# Shaping a nanobody around a MobA/MobL loop

A tryptophan on one of the target's loops, ringed by nanobody side chains in the starting model, was the landmark of this site. The target was a MobA/MobL protein domain-containing protein from Hyphomicrobiales, and the binder was a 117-residue nanobody. All structures and binding effects here were computed, and only experiments could confirm them.

Target sequence: MVAMAAYRAGQRLTDERRGIDVDFRRRRGVVHAEILAPEGSADWLLDRETLWNGVERMETRRDAQLAREINMALPYELNADEQLALVRSFVLEQFVSLGMVADIAIHAPVIEKWDDPRNFHAHVLLTMR

Starting nanobody: QVQLVESGGGLVQAGDSLRLSCAASGRTSSILILGWFRQAPGKERERVASITSLWDLADYADSVKGRFTISRDNAKRTLYLQMNTLKPEDTAVYYCAAMDGKLIDYWGQGTQVTVSS

Numbering runs sequentially along each chain, without an antibody scheme. The tryptophan, target W114, shared its loop with I111, E112, P117 and R118. Each trial altered the parent, meaning the best design so far.

## The CDR2 tryptophan and the floor beneath target W114

Trial 1 made W55->D in CDR2. The binder's tryptophan had rested against target V31, H32, A80, I106 and F120 and hydrogen-bonded to Q83. With aspartate in place, predicted binding was far weaker than the parent's. No reliable pose emerged, but a small, charged group probably could not replace a broad ring on this largely nonpolar patch.

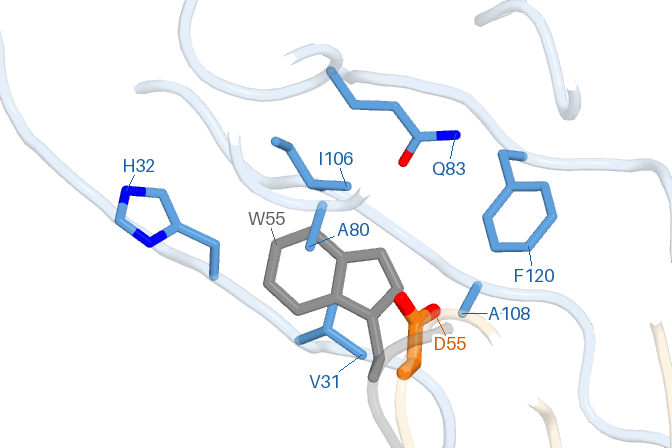
W55->D overlaid on the parent's pose near target V31, H32, Q83 and F120, with the old side chain gray, the new one orange and target residues blue. Each close-up shows one of several predicted models, with close polar atoms joined by dashes; only those that persist from model to model count as bonds in the text.

Trial 2 made G35->L, replacing a CDR1 glycine that only grazed target W114. The change decreased predicted affinity and left the pose uncertain. The absence of a side chain may have been what left room for the target's ring.

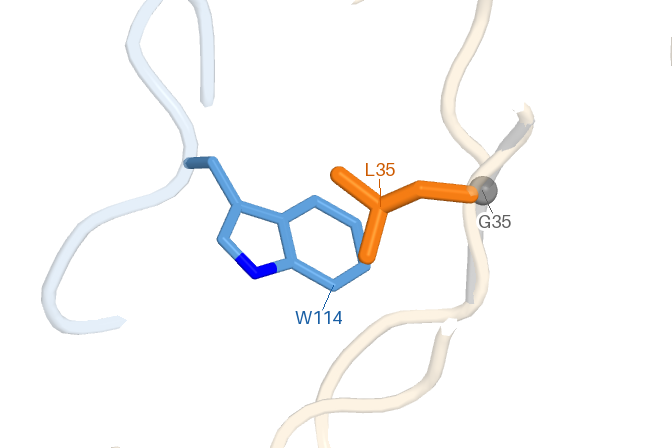
G35->L overlaid on the parent's pose beside target W114.

## CDR3 along the target loop

Trial 3 combined G101->Y + L103->Y. The binder's G101 had formed a backbone hydrogen bond to target R118, while L103 lay against D116 and R118. Predicted affinity stood below the parent's. Without a dependable pose, this trial could not apportion the loss between the two bulky rings.

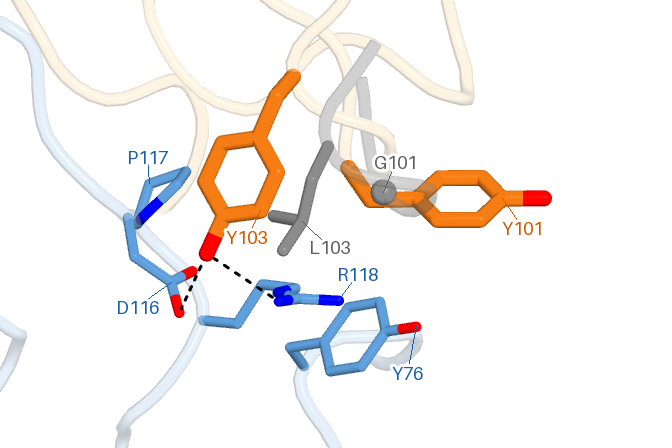
G101->Y + L103->Y with target Y76, D116, P117 and R118.

Trial 4 made D105->F, removing a binder aspartate that hydrogen-bonded to target W114. Modelled binding got much worse, and the binder found no settled position. Phenylalanine cannot accept a hydrogen bond from the indole NH as a carboxylate can, which likely contributed.

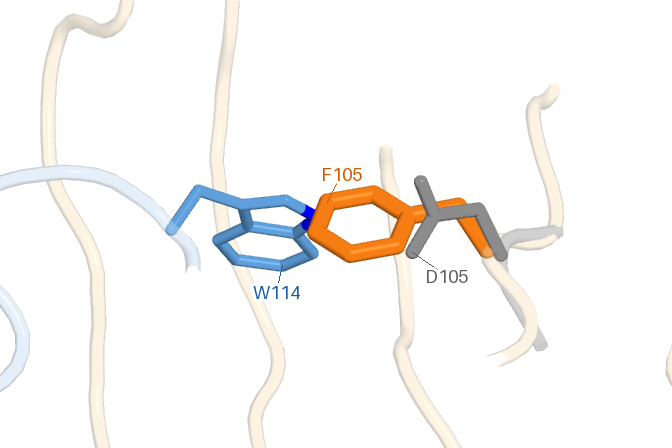
D105->F overlaid on the parent's pose beside target W114.

Trial 5 turned to M99->V, where the binder's methionine stretched across target W114, D115 and P117. The substitution hurt predicted binding. The pose was unresolved, though short, branched valine plausibly lacked methionine's flexible reach.

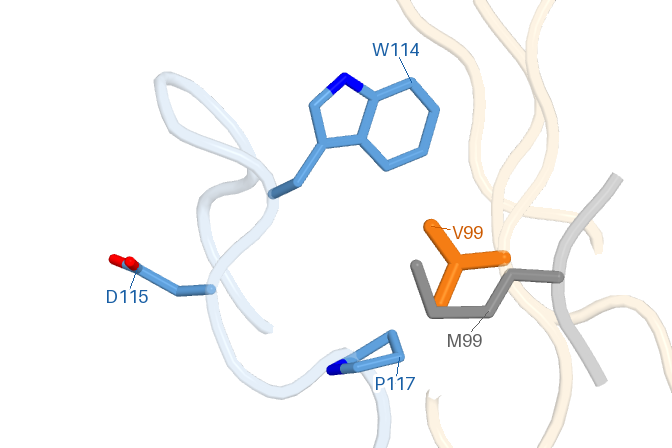
M99->V with target W114, D115 and P117.

Trial 6 tested L103->Y alone, again replacing the leucine beside target D116 and R118. With tyrosine installed, the nanobody was predicted to be an inferior binder, with no trustworthy pose. This substitution was thus unfavorable even without its partner from trial 3, perhaps because a rigid ring fitted the loop poorly.

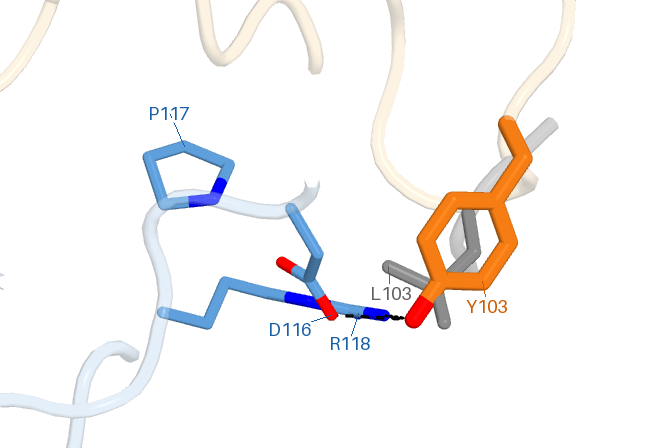
L103->Y with target D116, P117 and R118.

## CDR1 and its CDR2 neighbors

Trial 7 made L32->V, shortening a binder leucine that nestled against target Y76, P117 and R118. With valine in place, computed binding was weaker than the parent's. The geometry remained unclear, but valine may have been too short to bridge those residues.

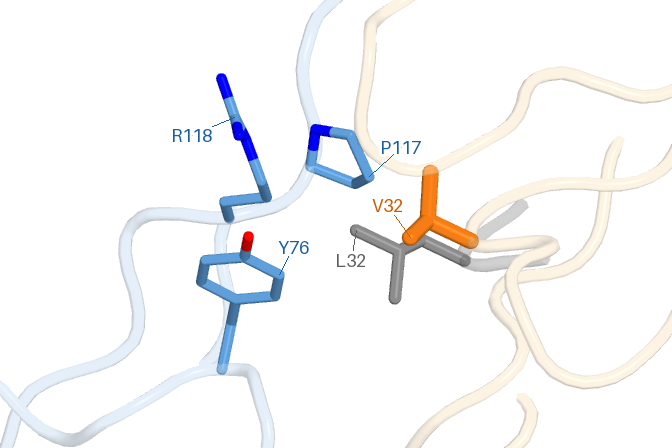
L32->V with target Y76, P117 and R118.

Trial 8 paired L32->D + L54->M, changing the same leucine and another that touched target N79 and F120. Together they decreased predicted affinity and gave no convincing pose. A charge against tyrosine and proline rings could have been costly, although neither substitution was isolated.

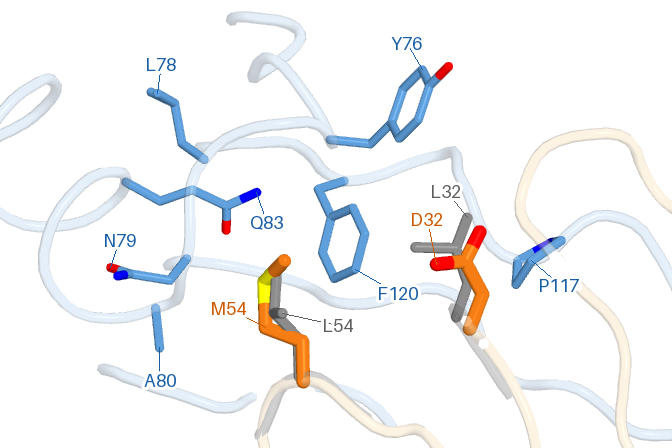
L32->D + L54->M with target Y76, N79, A80, P117 and F120.

## Around target R28, W114 and Y76

Trial 9 combined D59->S + D105->F. The binder's D59 had formed a salt bridge with target R28 while sitting near the like-charged E112, and D105 had bonded to W114. Predicted affinity fell below the parent's, and the pose was indeterminate. D105->F had already been damaging alone, so the drop could not be assigned to the serine.

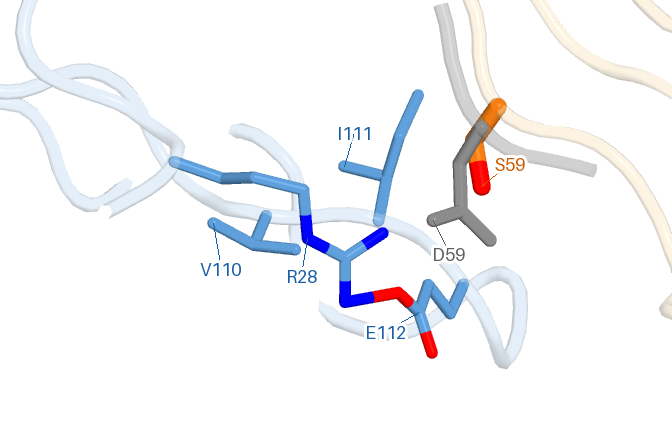
D59->S with target R28, V110, I111 and E112.

Trial 10 made G35->Y + G101->R, replacing the binder glycines beside target W114 and R118, respectively. Modelled binding got far worse, with no secure placement. Crowding at position 35 would fit trial 2, but the arginine's share was unknown.

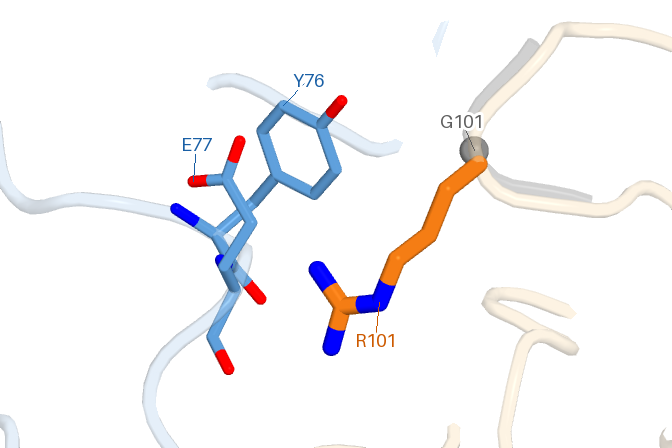
G101->R overlaid on the parent's pose near target Y76 and E77.

Trial 11 concerned A97->M, enlarging a binder alanine that lay directly against target W114. It hurt predicted binding severely. No clear pose formed, and the longer chain probably claimed space that the tryptophan needed.

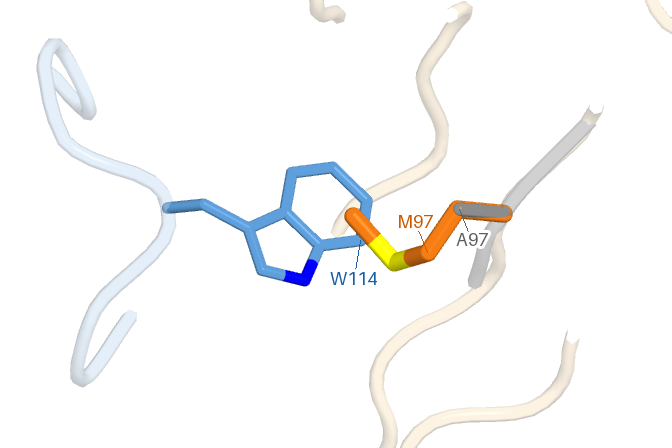
A97->M overlaid on the parent's pose beside target W114.

Trial 12 made G101->D, at the glycine whose backbone bonded to target R118. With aspartate installed, the nanobody was predicted to be a roughly equivalent binder, and the parent was kept. The new side chain touched target Y76, while the backbone bond disappeared and binder D59 fitted less closely against R28. Gains and losses may have cancelled.

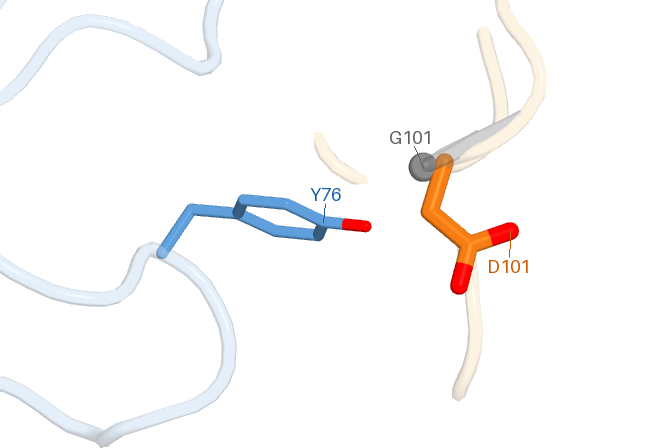
G101->D beside target Y76.

## The CDR2 face and nearby CDR1 positions

Trial 13 paired G35->T + L57->I. The binder's glycine had skimmed target W114, and its leucine had touched G29. With both in place, predicted binding was weaker than the parent's and the pose was doubtful. Threonine may have crowded W114, but the effects could not be separated.

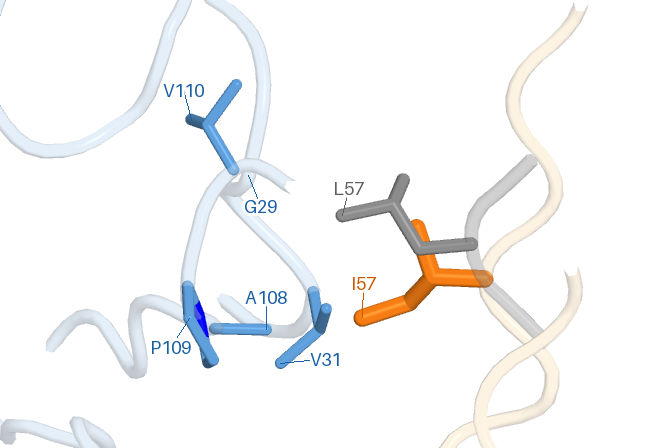
L57->I with target G29, V31, A108, P109 and V110.

Trial 14 made L54->I, exchanging the binder leucine against target N79 and F120 for its isomer. The change greatly increased predicted affinity, and this design became the parent. Isoleucine kept both contacts and added Y76 and A80, suggesting that branching nearer the backbone suited this surface. The gain came despite losses elsewhere: binder S50 left W114, D59 loosened against R28, and G101 lost its bond to R118. Binder K65 also approached the like-charged R28.

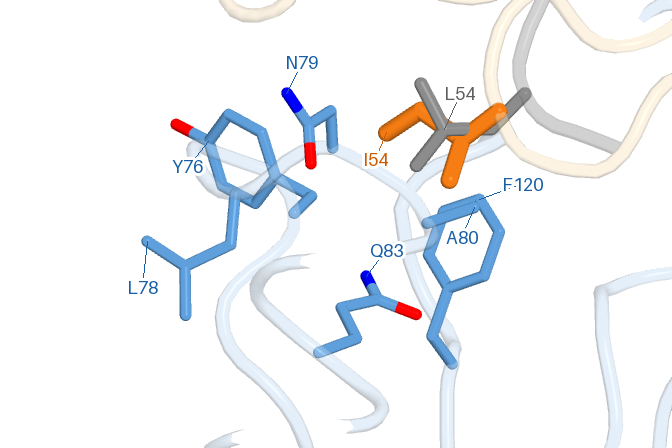
L54->I with target Y76, L78, N79, A80, Q83 and F120.

Trial 15 made L57->G, removing a binder side chain that now covered target G29, V31 and A108. Predicted affinity stood far below the new parent's, with no credible pose. Glycine probably left this nonpolar patch bare and may have made CDR2 more flexible.

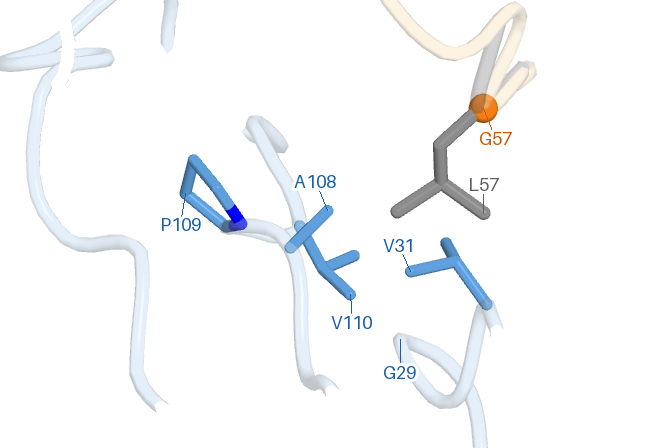
L57->G overlaid on the parent's pose near target G29, V31 and A108.

Trial 16 trimmed the same leucine with L57->V. Modelled binding stayed about where it was, so the parent remained. Valine only brushed target V31, A108, P109 and V110. Binder S50 regained W114 and K65 moved away from R28, while D59 came up against the like-charged E112. A smaller hydrophobic group apparently sufficed where glycine had not.

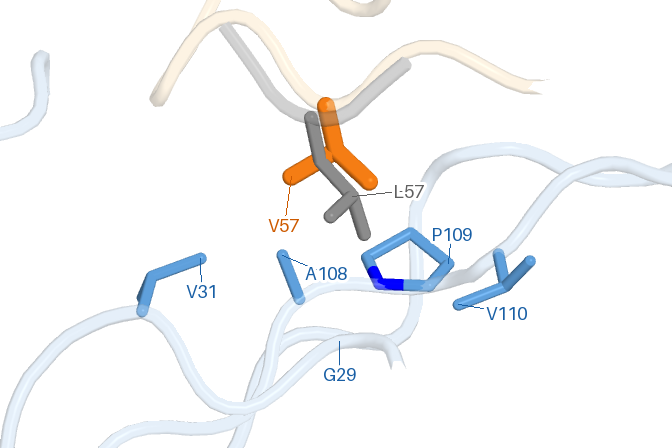
L57->V with target G29, V31, A108, P109 and V110.

Trial 17 brought together G35->M + I54->L, changing the binder glycine near target W114 and the isoleucine against Y76, N79, A80 and F120. The pair badly hurt predicted binding and left no reliable pose. Undoing trial 14 and crowding W114 could both have contributed.

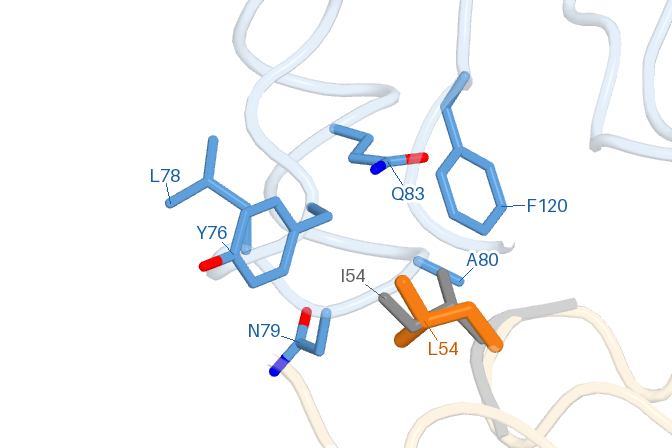
I54->L with target Y76, L78, N79, A80, Q83 and F120.

Trial 18 combined I33->A + S53->T. The binder's I33 had touched target I111, W114 and P117, whereas S53 had no consistent target contact. With both installed, the nanobody was predicted to be a superior binder, and it became the parent. A33 kept I111 and W114 but gave up P117, and T53 made no lasting contact either. Binder S50 and T52 settled against I111, G101 recovered its bond to R118, and K65 withdrew from R28. The smaller alanine may have let the target loop sit closer, or threonine may have steadied CDR2, but neither was tested alone.

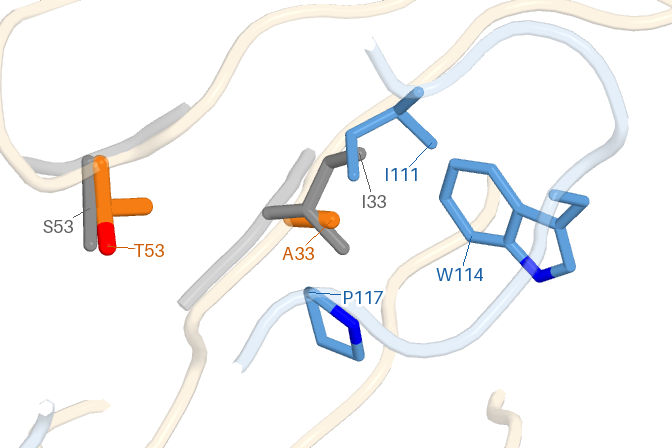
I33->A + S53->T with target I111, W114 and P117.

## What the target wants from a binder

The best design carried I33->A + S53->T + L54->I. Its predicted binding was far better than the starting nanobody's, and its modelled interface was moderately confident.

Final nanobody: QVQLVESGGGLVQAGDSLRLSCAASGRTSSILALGWFRQAPGKERERVASITTIWDLADYADSVKGRFTISRDNAKRTLYLQMNTLKPEDTAVYYCAAMDGKLIDYWGQGTQVTVSS

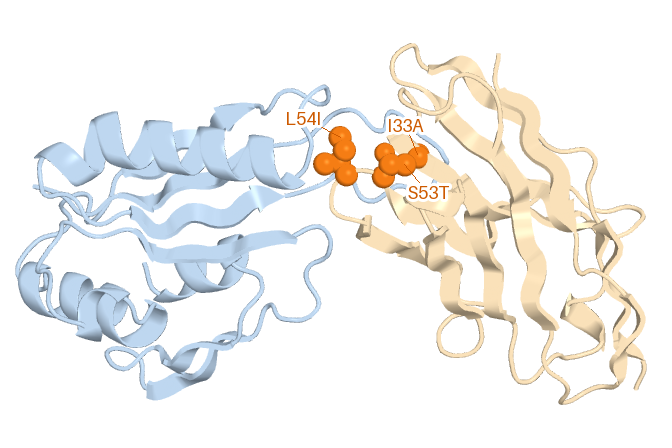
The final complex, with the target pale blue, the binder pale orange and side chains that differ from the start as orange spheres.

Around target W114, the predictions favored leaving room: small binder residues at G35 and A97, a long, flexible M99 and a hydrogen-bond acceptor at D105. Binder F37 also lined this pocket, as did A33, which was favored in combination with T53.

In CDR2, they favored nonpolar side chains of the proper shape: a broad W55 against target V31, I106 and F120, a beta-branched I54 beside Y76 and A80, and leucine or valine at 57. Leucines at binder positions 32 and 103 were preferred along target P117 and R118, while position 101 tolerated aspartate. Binder R47 and S50 bonded to the target loop's backbone and D59 paired with R28, though none was tested alone.

The predictions argued against adding bulk at binder positions 35, 97 and 103, shortening L32 or M99, stripping the side chain from 57, putting aspartate in place of W55, or trading D105 for a nonpolar ring.